# Nanobody design against a cystatin domain-containing protein from Tetranychidae

Target sequence: MKLILVIAVCLIGASHQFRFGGWQTSDANSETIKDLAQVATEHRNSQINSLYYRTLVEIKSAKQQVVNGMKYELTLVLADTNCAKQDAGAKLCPVGQGAAKEECVYTIWVESTKEEPAVTSSSCTDL

Starting nanobody, numbered sequentially like the target: QVQLQESGGGLVQAGSSLRLACAATGSNSGPKVMGWYRQAPGKQRGMVAIINSSGSADYADSVKGRFTISRDNAKNTVYLQMNSLKPEDTATYYCHALVLERRGGRLRIYNYWGQGTQVTVSS

Structure prediction before any mutation:
Amino acid sequence: MKLILVIAVCLIGASHQFRFGGWQTSDANSETIKDLAQVATEHRNSQINSLYYRTLVEIKSAKQQVVNGMKYELTLVLADTNCAKQDAGAKLCPVGQGAAKEECVYTIWVESTKEEPAVTSSSCTDL
Amino acid sequence: QVQLQESGGGLVQAGSSLRLACAATGSNSGPKVMGWYRQAPGKQRGMVAIINSSGSADYADSVKGRFTISRDNAKNTVYLQMNSLKPEDTATYYCHALVLERRGGRLRIYNYWGQGTQVTVSS
């Protein structure tokens, strides 16, 4: 009695395409995108007049583009918290039930001549 | 600390091809952008080709259609295939890597350069 072994070979196609700079979808779960989303979150808190920390609750999408370094476009959801911005651990503050939320689109440039990423644009809408 | 090792330069006749390689070592996370720059004597260093980890690339106008950049993320190695070489392509070619790392609670950009490899194209 012979056992017939069927080996299913999954061919993962390398769809590597050369093209000049354009926006490409990026993995919202990557450590790089999470780090950049935190840059955007800190920028948001520096721009709002609230004394309370507004925290990142979701990265909805991320795109990236090769342009003299890297440009990123992040679509984020931020929520109010009850922790003061100045408190140690404010960045770890839980989101309260019923917290107001906003959706923000951030553009961040990781420029090869700079020491830190820079926010180049932002636009937020209440949810 | 990232270290970059270039290889593949040399002396060739016009119309020939060369392939450059550059391996990056010593990074906890892979470089976000890798690329090639070149500098001829008396000139400023200029971008030739850059590529991100997703394979999106950009090229100098002077090399479009002749040069192809590619990247092996598992090896953190970038390649430059140089076809239809011209005497104007004669330069020292430098590998470049852009690394993004958190340091002291802040996200920092680090740029690393190789020692360079000479490409000489005779007419």

All structures here are predicted, and every binding outcome is a score computed from them rather than a measurement.

## I50T and L100N

Problem: What follows from making CDR2 and CDR3 more polar with I50T and L100N?

Solution: The variant is far inferior by the score, so the starting design stays. Originally, Ile50 rests on the target's Val66 and Leu100 on its Val110; now no reliable pose emerges. Losing hydrophobic contact is a plausible cause, though neither substitution is isolated.

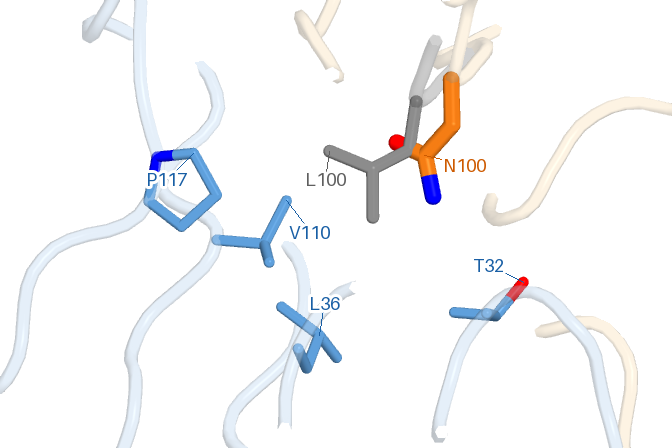
L100N laid onto the earlier pose, with the old side chain gray, the new one orange, and target residues Thr32, Leu36, Val110 and Pro117 blue. Each close-up shows one of several predicted models, with close polar atoms joined by dashes; some don't hold up in repeat predictions, and the text doesn't count them.

## S54L

Problem: Does S54L in CDR2 alter binding?

Solution: It is predicted to boost binding and becomes the running best. Ser54 hydrogen-bonds to the target's Gln64, whereas leucine lies against both Gln64 and Gln24. The broader contact apparently outweighs the lost bond.

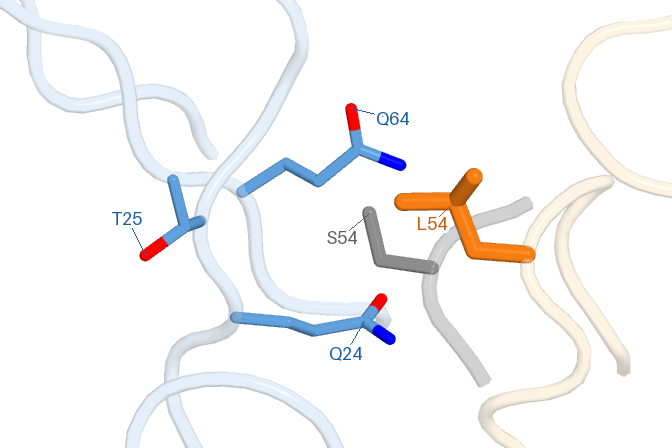
S54L beside target residues Gln24, Thr25 and Gln64.

## S56I

Problem: How does S56I in CDR2 fare?

Solution: The variant is predicted to bind far more weakly and is dropped. Serine contacts the target's Gln24, and isoleucine also reaches its Arg19. Despite that extra contact, a bulky, branched side chain may suit this polar spot poorly.

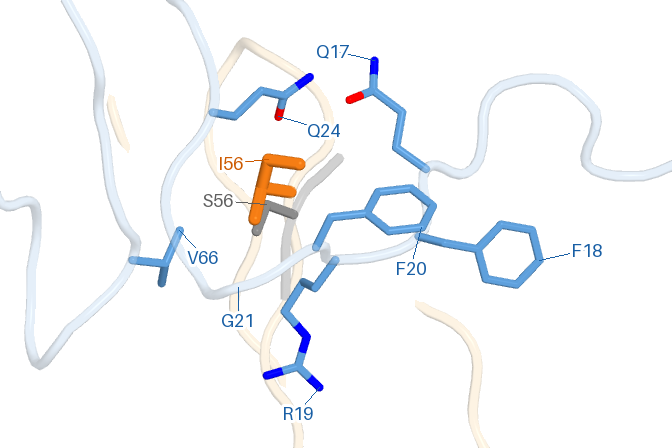
S56I with target residues including Arg19, Gln24 and Val66.

## G55D and L100T

Problem: What happens with G55D in CDR2 and L100T in CDR3?

Solution: The pair is far inferior by the score and is discarded. Gly55 has no stable target contact, Leu100 meets the target's Val110, and the variant yields no dependable pose. Both polar replacements of Leu100 accompany this result, but aspartate could also strain CDR2.

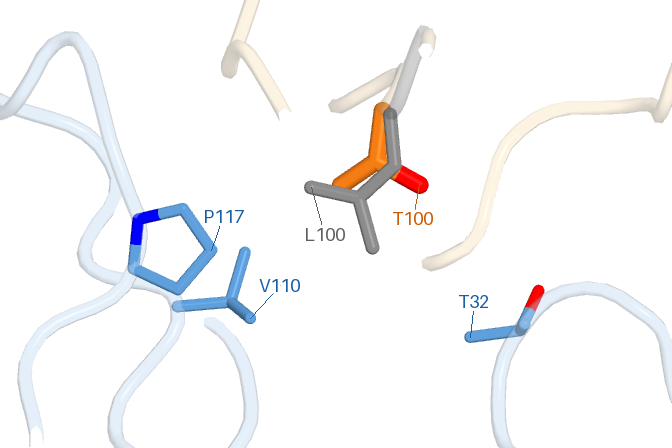
L100T near target residues Thr32, Val110 and Pro117.

## S56G

Problem: What does removing a CDR2 side chain through S56G do?

Solution: Tighter binding is predicted, and the substitution is kept. Serine leans on the target's Gln24, while glycine only grazes Gln24 and Val66. Together with the isoleucine result, this suggests that position 56 benefits from small size or backbone freedom.

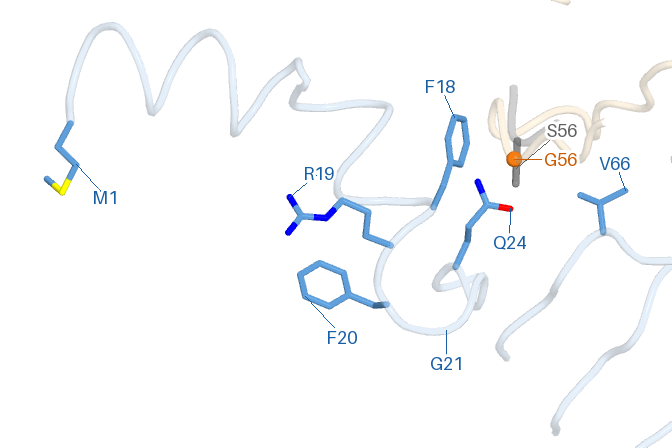
S56G with target residues including Arg19, Gln24 and Val66.

## L107S

Problem: How does CDR3 respond to L107S?

Solution: The substitution is predicted to diminish binding, so leucine stays. Leu107 spans the target's helical Asp35, Leu36 and Val39 as well as its loop residue Pro117. Serine retains only Pro117, probably being too short and polar to cover this largely hydrophobic patch.

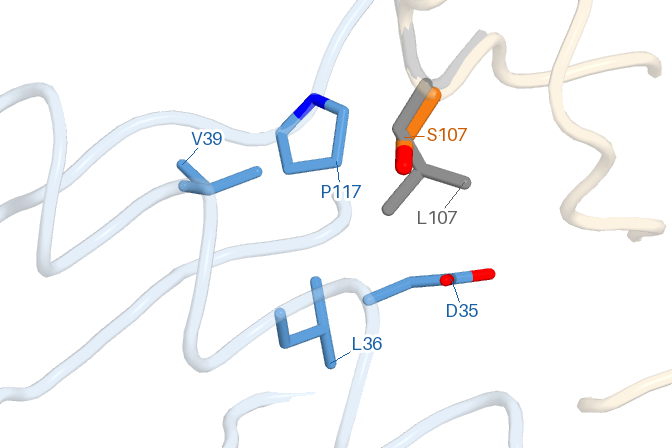
L107S facing target residues Asp35, Leu36, Val39 and Pro117.

## K32Q and D58E

Problem: What comes of K32Q in CDR1 with D58E in CDR2?

Solution: The variant is superior by the score and becomes the running best. Gln32 preserves lysine's hydrogen bond to the target's Thr32, with less packing. Asp58 only skims the target's Val66, but the longer glutamate hydrogen-bonds to the backbone of its Asn68. The binder's Leu100 also gains the target's Leu36 and Pro117. The added reach may help, though credit cannot be divided.

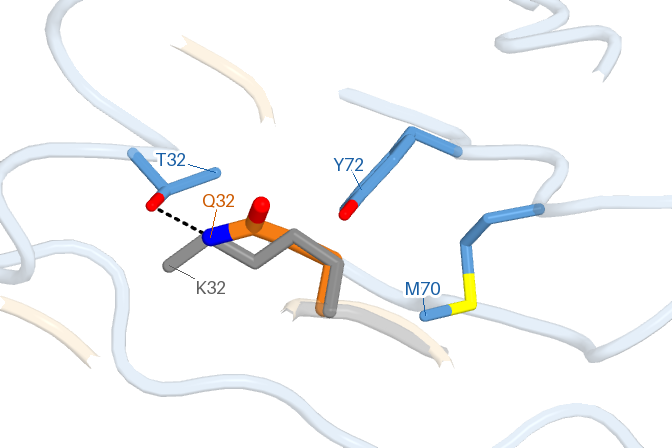
K32Q near target residues Thr32, Met70 and Tyr72.

## N28T, E101V and Y110R

Problem: Does combining N28T in CDR1 with E101V and Y110R in CDR3 matter?

Solution: The score is about level, and the running best stands. None of these positions holds a lasting target contact before or after.

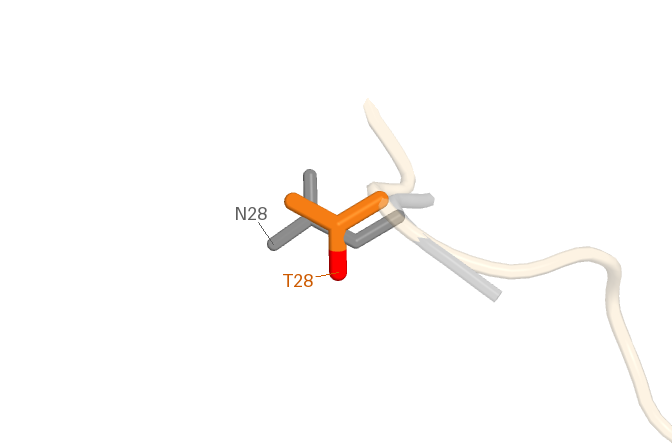
N28T, with no target residue close enough to draw.

## Y110R

Problem: What does Y110R do alone?

Solution: Predicted binding is essentially unchanged, and the substitution is left out. Neither tyrosine nor arginine steadily engages the target, so the added charge seemingly finds no partner.

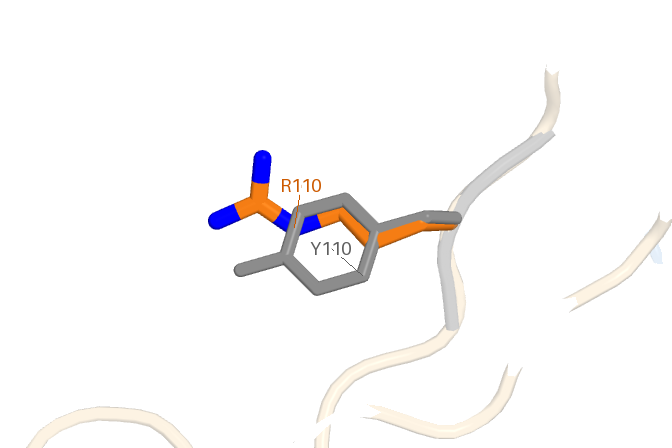
Y110R, with no target residue near enough to show.

## N28T

Problem: And N28T by itself?

Solution: This variant roughly ties with the running best and is not adopted. One small polar CDR1 residue replaces another, and neither makes a persistent target contact.

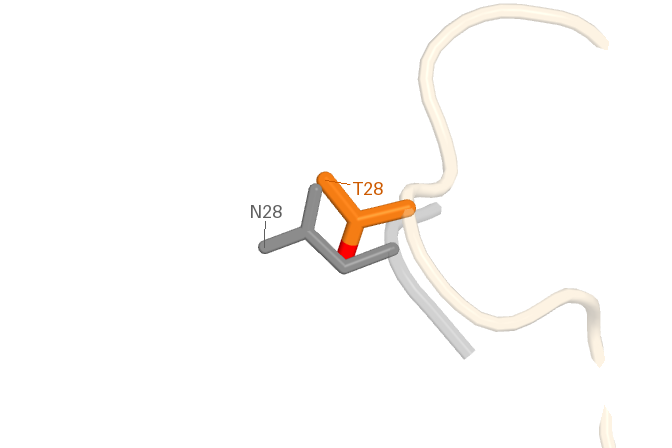
N28T, with no target residue within drawing range.

## P31L, E101V and R103E

Problem: How does P31L in CDR1 fare alongside E101V and R103E in CDR3?

Solution: The variant is predicted to bind more tightly, and all three substitutions carry forward. None of these positions steadily touches the target before or after, but other contacts shift. The binder's Gln32 moves its hydrogen bond from the target's Thr32 to Tyr72, and the binder's Val33 trades Met70 for Val66 and Gly69. Its Leu98 loses the target's Val110. Replacing the rigid proline might reshape CDR1, but no substitution is isolated.

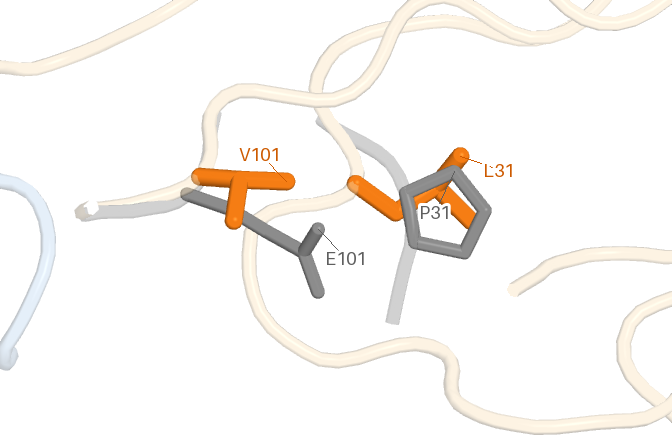
P31L and E101V, with no target residue close enough to draw.

## N52Y

Problem: What is the effect of an aromatic ring in CDR2 through N52Y?

Solution: Much weaker binding is predicted, so asparagine stays. Tyrosine keeps contact with the target's Val66 and Met70 but loses the hydrogen bond to its Gln24. The binder's Val33 and Ile50 both come away from Val66, suggesting that the ring crowds out its neighbours.

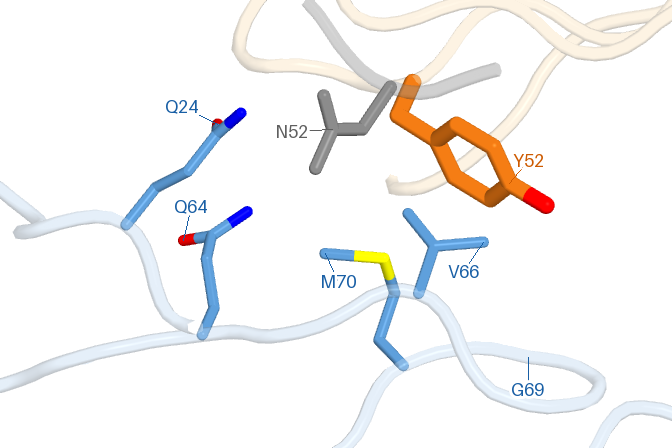
N52Y among target residues Gln24, Gln64, Val66, Gly69 and Met70.

## N52S and A57V

Problem: What about N52S with A57V, both in CDR2?

Solution: The score hardly moves, and the running best is retained. Ser52 gives up asparagine's bond to the target's Gln24 and only brushes Val66 and Met70. Position 57 grazes the target's Val66 either way, while the binder's Arg108 gains a salt bridge to Glu115. Bulk at position 52 thus seems more costly than losing its hydrogen bond.

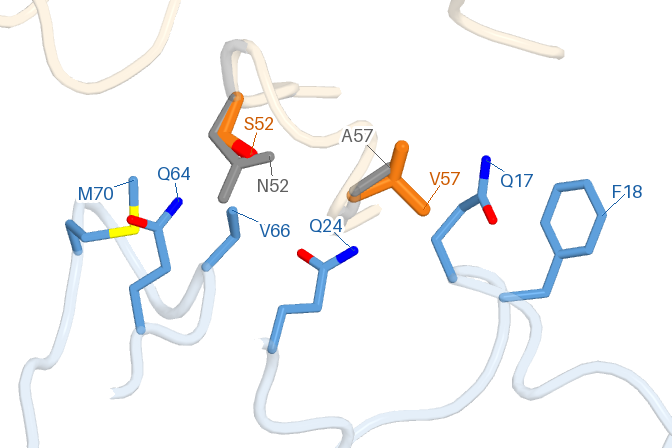
N52S and A57V near target residues including Gln24, Val66 and Met70.

## V33L, L54N and R108G

Problem: What results from V33L, L54N and R108G, one in each CDR?

Solution: The combination is inferior by the score and is set aside. Leu33 adds the target's Met70 to its Val66 and Gly69 contacts. Asn54 keeps a backbone hydrogen bond to the target's Gln24 but loses leucine's packing on Gln24 and Gln64. Gly108 gives up arginine's contact with the target's Glu116. These losses may outweigh the gain, though individual effects are unknown.

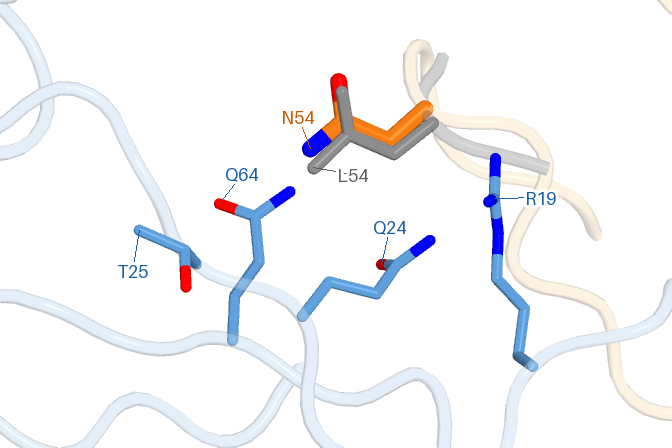
L54N beside target residues Arg19, Gln24, Thr25 and Gln64.

## L107T and N111F

Problem: How do L107T and N111F affect CDR3?

Solution: Together they are predicted to diminish binding, and neither is kept. Thr107 holds the target's Val39 and Pro117 but loses Asp35, which also loses its salt bridge with the binder's Arg102. Phe111 lies against the target's Ser112 and Thr113 but cannot make asparagine's hydrogen bond to the Ser112 backbone. Either substitution could be responsible, although shortening position 107 echoes L107S.

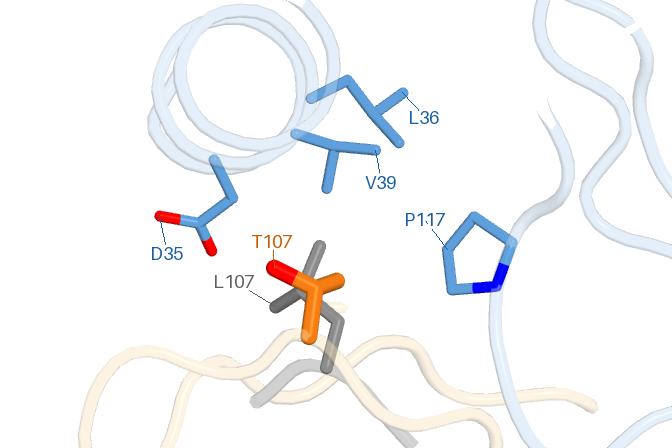
L107T facing target residues Asp35, Leu36, Val39 and Pro117.

## Q32K, L54A and E58D

Problem: What happens when the reversions Q32K in CDR1 and E58D in CDR2 join L54A?

Solution: The variant is far inferior by the score, leaving the running best in place. Lys32 returns to the target's Thr32, abandoning Met70 and Tyr72. Ala54 keeps its backbone bond but stops packing against the target's Gln24 and Gln64, and Asp58 loses the target's Val67 and Asn68. These combined losses probably explain the drop.

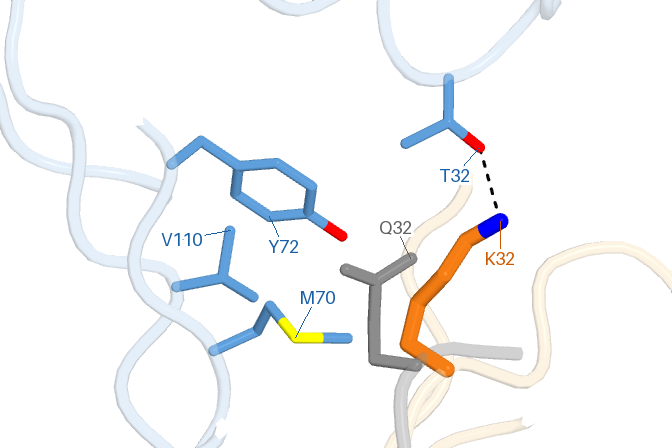
Q32K near target residues Thr32, Met70, Tyr72 and Val110.

## The final design

The overall best carries P31L, K32Q, S54L, S56G, D58E, E101V and R103E. It has a confidently modelled interface and is far superior to the start by the score.

Final sequence: QVQLQESGGGLVQAGSSLRLACAATGSNSGLQVMGWYRQAPGKQRGMVAIINSLGGAEYADSVKGRFTISRDNAKNTVYLQMNSLKPEDTATYYCHALVLVREGGRLRIYNYWGQGTQVTVSS

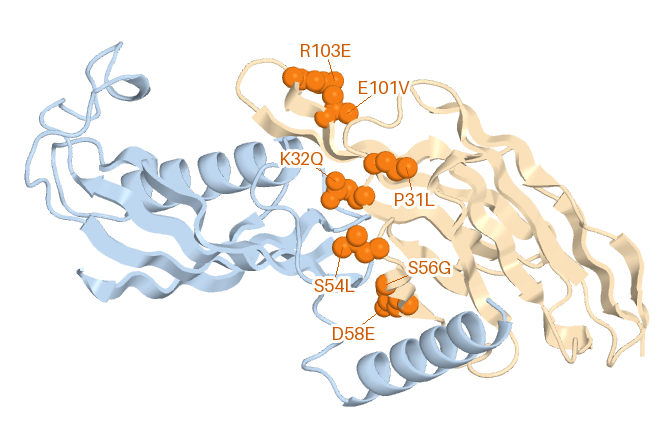
The final complex, with the target pale blue, the binder pale orange and side chains that differ from the start as orange spheres.

## What this target wants

The predictions favor hydrophobic side chains on two patches. The binder's Val33 and Ile50 cover the target's Val66 region, while its Leu100, Leu107 and Ile109 share the surface formed by Leu36, Val39, Val110 and Pro117. In CDR2, they also favor leucine at 54, a compact residue at 52 and glycine at 56.

Polar contacts complete the modelled interface. The binder's Gln32 bonds to the target's Tyr72, and its Glu58, Ile109 and Asn111 bond to the target backbone at Asn68, Glu115 and Ser112, respectively. Its Arg102 and Arg106, never varied, pair with the target's Asp35 and Glu116.

The predictions disfavor bulk at binder positions 52 and 56 and small polar residues at 107. Polar replacements at 50 and 100 also look risky, though they appear only in combinations. The substitutions tried at binder positions 28 and 110 make little predicted difference.